# Reading a minibinder interface on a Mut7-C RNase domain

The surface our binder covers runs from an arginine-rich helix, across a hydrophobic patch, to a proline and a tyrosine at the far end. It belongs to a bacterial Mut7-C RNase domain-containing protein, and the 84-residue helical binder lies against it mainly through its third helix.

Target sequence: MSKTHSGPPMSFLCDQNLGRLARWLRMMGFDAEYMRAWSEEKIAAARAAGRILLTRRRDFAMKEGSIVLESDFLKDQLRYLDKRLNLKENLRPYSRCIVCNVSLKYVKAQDVKNLVPEYVSATRETFARCPKCSRIYWKGTHTNRANETMRSLFSVRVNV

Starting binder: MSEKFRKILREIRREMRRILEEIRKRPPSREEILKMMEEAQRKFEKILKKYEPEFTPEELEIFADLYDEFDDEFWWALLDVDDD

Every structure and outcome here is computed, with no measured affinity behind it. Each trial edits the incumbent, the best binder so far, and is compared with it.

## 1. Y67→F

We begin on the binder's third helix, where Y67 rests against target P117, V120 and W138. Removing its hydroxyl with Y67→F is predicted to impair binding. Phenylalanine keeps those neighbors and adds target Y119, while binder D80 loses a distant hydrogen bond to target W24. The local contacts offer no clear explanation, and tyrosine stays.

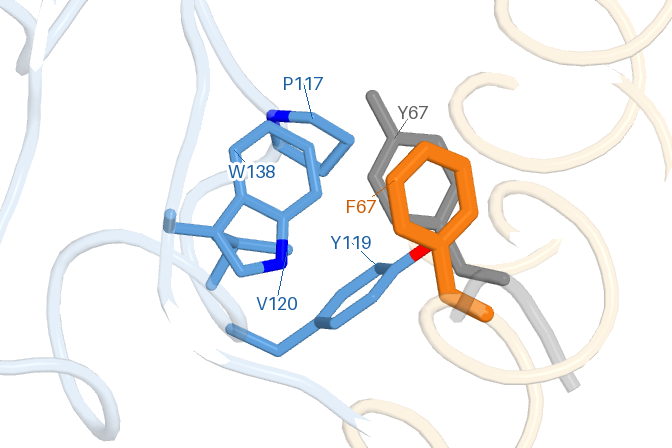
Y67→F beside target P117, Y119, V120 and W138, with the old side chain gray, the new one orange and target residues blue. Each close-up shows one of several predicted models, with close polar atoms joined by dashes; the text follows the consensus of the predictions, so the two can differ.

## 2. E45→F and W75→Y

Binder E45, on the second helix, lies against target P117; binder W75, on the third, meets target I98, Y137 and H142. The calculation favors E45→F with W75→Y, and both enter the incumbent. F45 spreads over target L115, V116 and P117, while Y75 keeps tryptophan's partners and adds target M27. A ring plausibly suits the greasy proline patch better than a carboxylate, though either edit could be responsible.

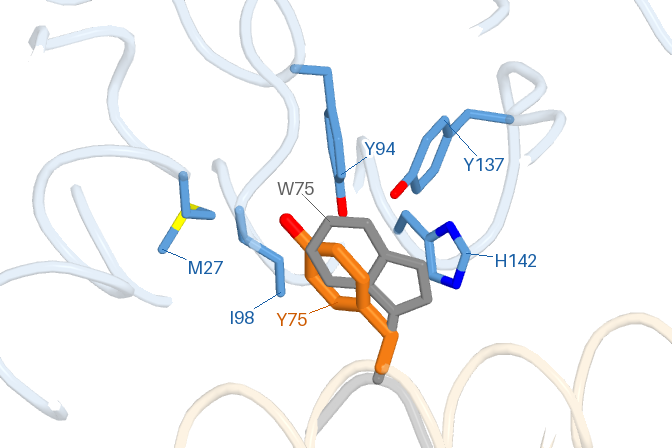
W75→Y among target M27, Y94, I98, Y137 and H142.

## 3. E52→H and Y75→K

Binder E52 hydrogen-bonds to the backbone of target E118 and Y119, despite the nearby negative charge of E118. Binder Y75 fills the patch we just saw. With E52→H and Y75→K, predicted affinity is lower. Histidine only grazes target E118, and lysine leaves target M27, I98 and H142 for R135 and the I136 backbone, keeping Y137. Lost hydrogen bonds and lost aromatic packing may both contribute.

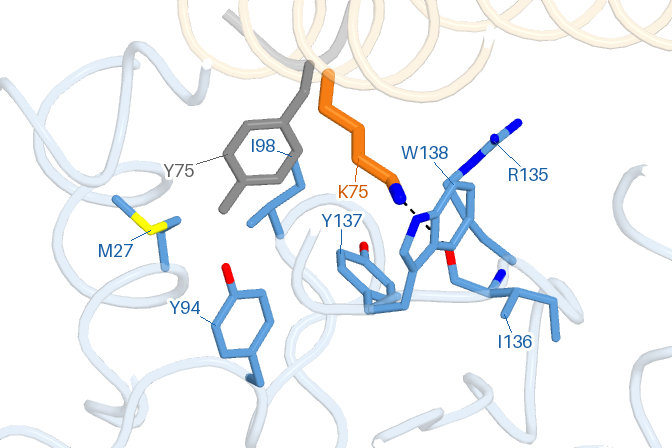
Y75→K with target M27, Y94, I98, R135, I136, Y137 and W138.

## 4. L79→A

Near the end of the third helix, binder L79 nestles among target R23, W24, M27 and I98. Trimming it with L79→A is disfavored by the calculation. The binder shifts, and alanine touches target R23, I98 and V99 but not W24 or M27. Leucine's bulk probably helps seat this end of the helix.

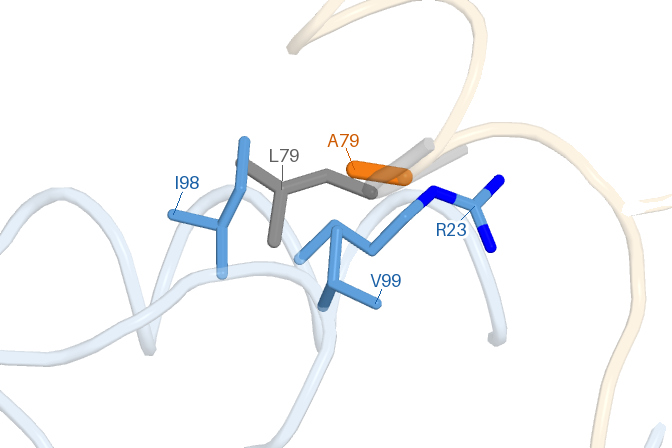
L79→A near target R23, I98 and V99, with the old binder laid onto the new pose.

## 5. W76→D

One turn back, binder W76 leans on target W24 and R145. W76→D lowers predicted affinity. Again the binder moves, and aspartate forms a salt bridge with target R20. That charge pair apparently cannot replace a broad ring lying against a tryptophan and an arginine.

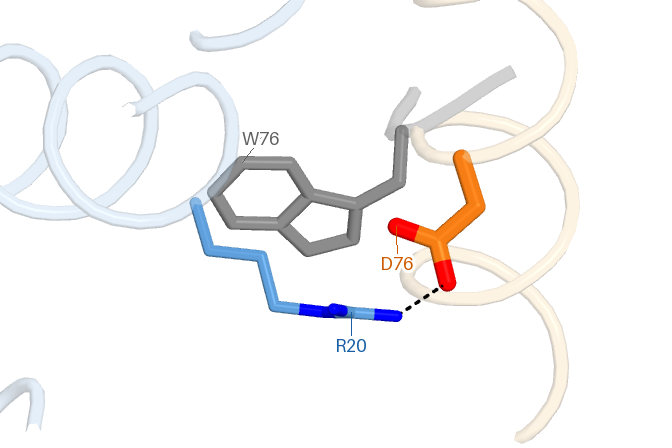
W76→D and target R20, with the old binder laid onto the new pose.

## 6. K49→R

Binder K49, on the second helix, has no consistent partner on the target. K49→R is predicted to improve binding by a large margin and joins the incumbent. Arginine lies against target P117; nearby, binder F45 gains target W138, and binder E52 and E61 add contacts with target Y119. The charge is unchanged, so the likely advantage is arginine's reach and flat guanidinium group, which may settle this whole region.

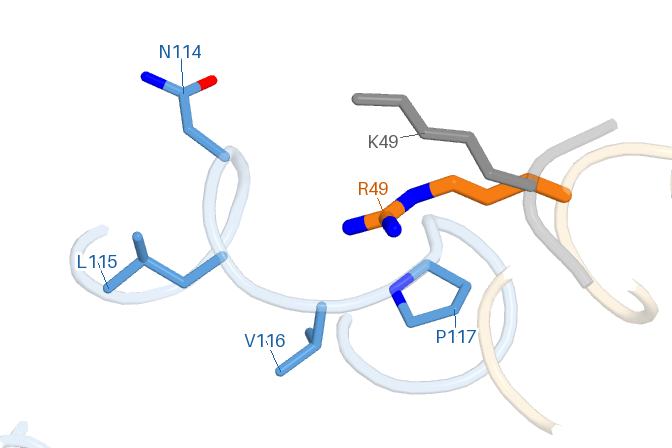
K49→R alongside target N114, L115, V116 and P117.

## 7. E61→V and D82→V

Binder E61 hydrogen-bonds to target Y119 and pairs with target R124. In the binder's tail, D82 only brushes target R20 and R23. The calculation strongly disfavors E61→V with D82→V. V61 merely rests on target Y119, while V82 gains packing and a backbone hydrogen bond with target R23. Losing glutamate's polar links seems the likelier cost, although the edits are not separated.

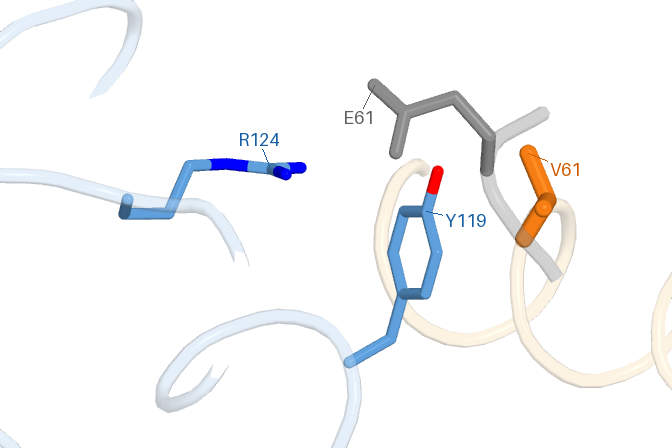
E61→V beside target Y119 and R124.

## 8. F45→L, D65→E and L79→F

Binder F45 covers target V116, P117 and W138, binder D65 pairs with target R124, and binder L79 occupies its hydrophobic patch. After F45→L, D65→E and L79→F, predicted affinity is much lower. L45 no longer reaches target W138, E65 loses the salt bridge, and binder R49 leaves target P117. F79 retains leucine's neighbors. Even conservative substitutions can disturb a fit, but we cannot blame any one alone.

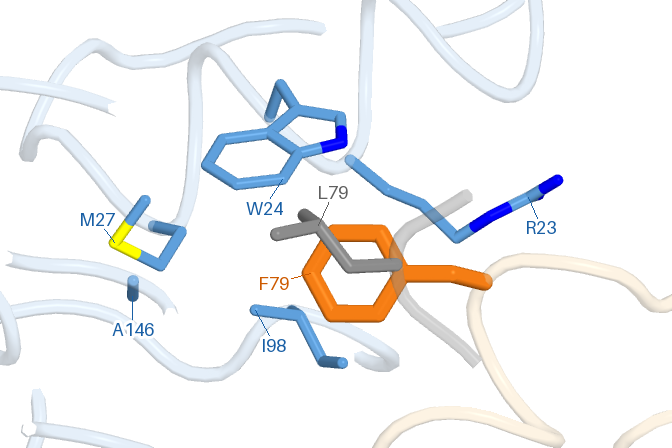
L79→F among target R23, W24, M27, I98 and A146.

## 9. R30→F, W76→F and D80→N

Binder R30, on the second helix, sits near the like charges of target R23 and R36. Binder W76 now touches target R145 and A146, and binder D80 bonds to target R20 and W24. Together, R30→F, W76→F and D80→N are predicted to improve binding, and all are carried forward. F30 lies against target R23 and V99, F76 adds target W24, and N80 keeps the W24 hydrogen bond while giving up R20. Trading repulsion for packing is a plausible reason, but the credit belongs to the set.

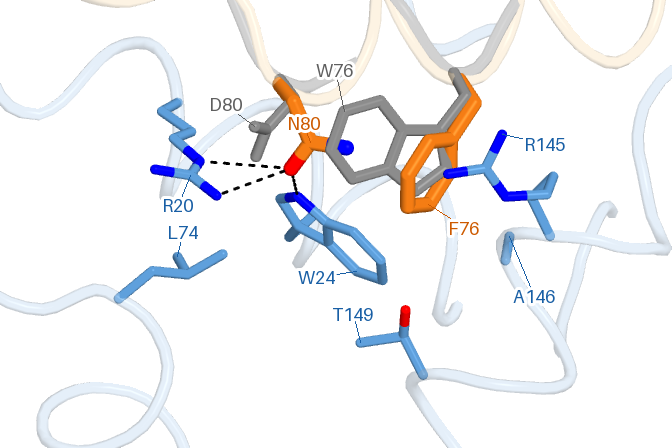
W76→F and D80→N with target R20, W24, L74, R145, A146 and T149.

## 10. D68→E

Midway along the third helix, binder D68 pairs with target R124, hydrogen-bonds to W138 and touches T141. D68→E leaves predicted affinity essentially unchanged, so the incumbent stands. Glutamate preserves these interactions and adds packing on target W138, suggesting room for a longer acid.

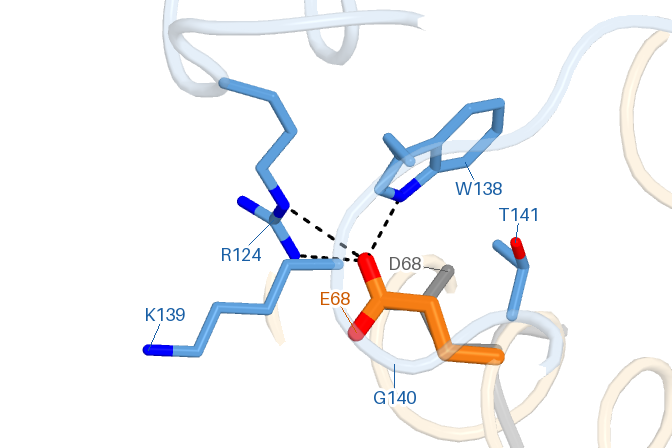
D68→E with target R124, W138, K139, G140 and T141.

## 11. R42→A and D68→E

Binder R42, on the second helix, makes no lasting target contact; binder D68 bridges target R124 and W138. The calculation is indifferent to R42→A with D68→E, and neither is kept. Alanine also stays clear of the target, and glutamate again does aspartate's job.

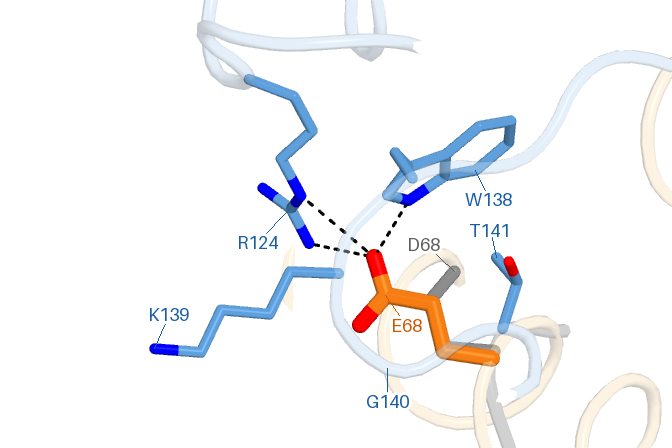
D68→E, made alongside R42→A, near target R124, W138, G140 and T141.

## 12. P53→K

Binder P53, at the end of the second helix, has no regular contact with the target. With P53→K, predicted binding is about the same, and proline remains. Lysine finds no partner either, which probably explains the result.

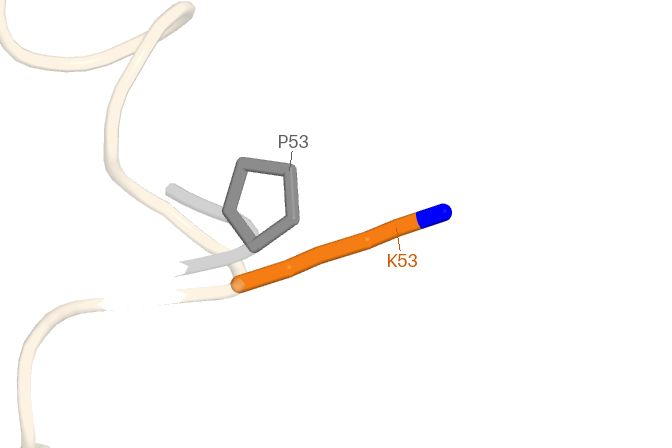
P53→K, with no target residue close enough to be drawn.

## 13. I8→V and D68→E

Binder I8 sits on the first helix, off the interface, while binder D68 holds target R124 and W138. I8→V with D68→E makes no appreciable difference to predicted affinity, so we keep the incumbent. Valine remains off the interface, and glutamate's added touch on target G140 brings no evident benefit.

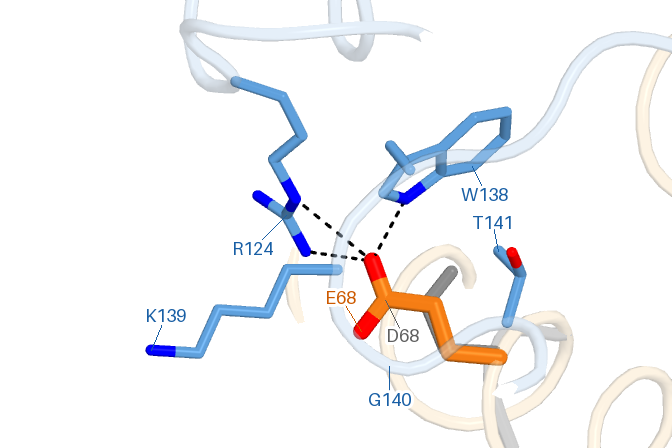
D68→E, made alongside I8→V, near target R124, W138, G140 and T141.

## 14. L34→A, M36→K and L78→M

On the binder's second helix, L34 touches target V99 and M36 has no steady partner. Binder L78 meets target I98 and bonds through its backbone to target R23. L34→A, M36→K and L78→M are jointly predicted to impair binding. Alanine scarcely reaches target V99, lysine finds no partner, and methionine preserves leucine's contacts. Uncovering V99 is a possible cause, as is a change within the binder's own fold.

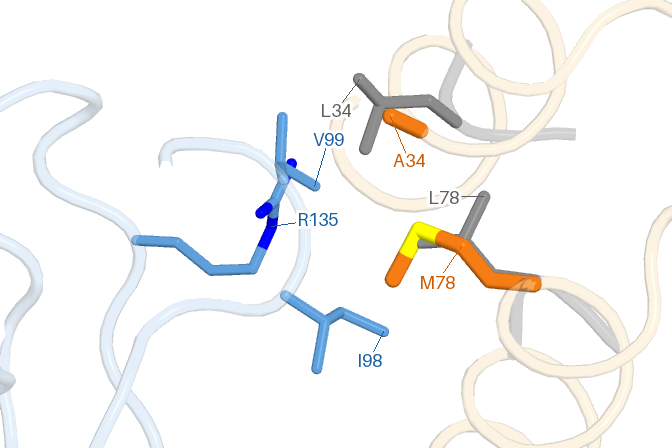
L78→M and L34→A near target I98, V99 and R135.

## 15. E52→N, E61→F and D68→W

Binder E52 hydrogen-bonds to the backbone of target E118 and Y119, binder E61 to target Y119, and binder D68 to target W138; the latter two also pair with target R124. The combination E52→N, E61→F and D68→W is disfavored by the calculation. N52 nearly loses contact, and F61 lies on target Y119, A122 and T123. W68 packs broadly and hydrogen-bonds to target V120 and T123. These gains seem not to repay the lost salt bridges and original hydrogen bonds.

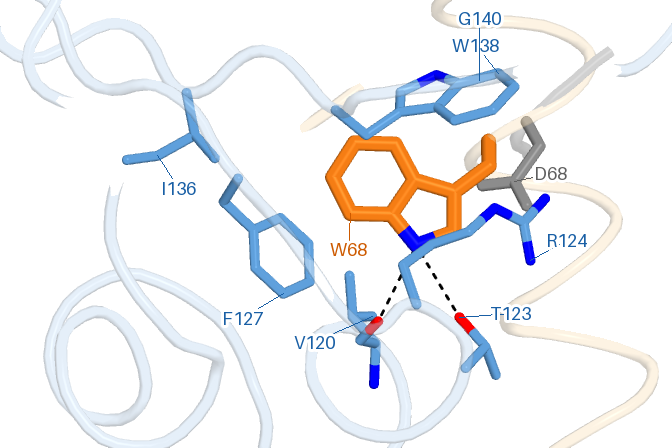
D68→W among target V120, T123, R124, F127, I136, W138 and G140.

## 16. D68→T

We return to binder D68, between target R124, W138 and T141. Predicted affinity falls sharply with D68→T. Threonine still hydrogen-bonds to target W138 and touches H142, but the R124 salt bridge disappears, and binder F45, R49 and E52 also lose contacts. Since glutamate is tolerated here, the negative charge is probably what matters.

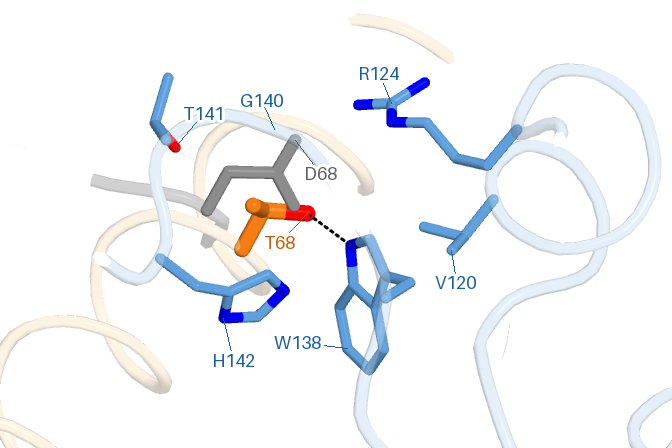
D68→T with target V120, R124, W138, G140, T141 and H142.

## 17. D72→N and L79→D

Binder D72 hydrogen-bonds to the backbone of target T141, T143, N144 and R145, at the start of a helix, a natural place for an acid. Binder L79 sits among target R23, W24, M27 and I98. D72→N with L79→D is predicted to impair binding severely. Both new residues make only glancing contact, and binder L78 loses target I98. Placing a charge on the hydrophobic patch is likely costly, though the loss at binder position 72 may contribute.

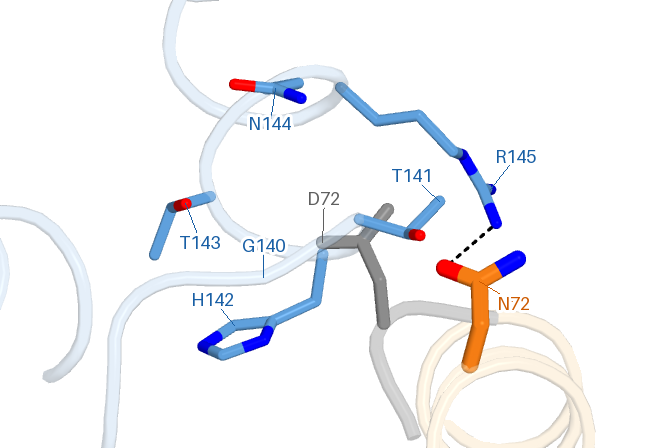
D72→N beside target G140, T141, H142, T143, N144 and R145.

## 18. D68→E, D72→G and L78→M

Binder D68 holds target R124 and W138, binder D72 engages target T141 through R145, and binder L78 touches target R23 and I98. With D68→E, D72→G and L78→M, predicted affinity is about level, and the incumbent stays. Glutamate and methionine keep the main contacts, while glycine gives up the hydrogen bonds. Aspartate 72 thus looks dispensable in this combination, which points toward L79→D as the larger problem in trial 17.

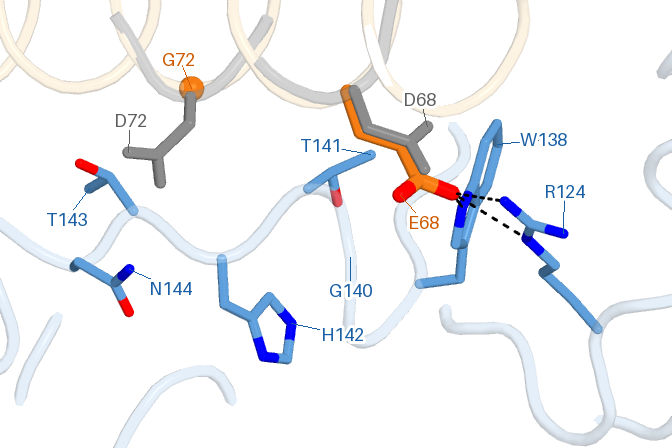
D68→E and D72→G with target R124, W138, G140, T141, H142, T143 and N144.

## What this target asks of a binder

The best design is the one from trial 9, carrying R30→F, E45→F, K49→R, W75→Y, W76→F and D80→N. Its predicted affinity is much higher than the starting binder's, and its interface is modelled with confidence.

Final binder: MSEKFRKILREIRREMRRILEEIRKRPPSFEEILKMMEEAQRKFFKILRKYEPEFTPEELEIFADLYDEFDDEFYFALLNVDDD

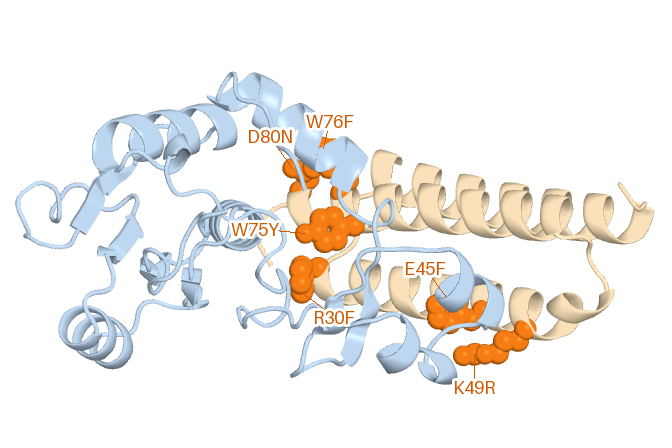
The whole final complex, with the target pale blue, the binder pale orange and side chains that differ from the start as orange spheres.

The predictions favor hydrophobic cover at both ends of the site. Around target W24, M27, I98 and V99, that means leucine at binder 79 and aromatic rings at 75 and 76, with F30 and L34 alongside. Around target P117, they favor binder R49, the clearest single gain, together with F45 and Y67.

Between these patches, they favor acids facing target R124: aspartate or glutamate at binder 68 and, on evidence from combined edits only, E61 and D65, with E52 holding the nearby target backbone.

The calculations argue against shrinking binder L79, putting charges at binder 75, 76 or 79, and trading those acids for neutral side chains, even ones that touch more of the target.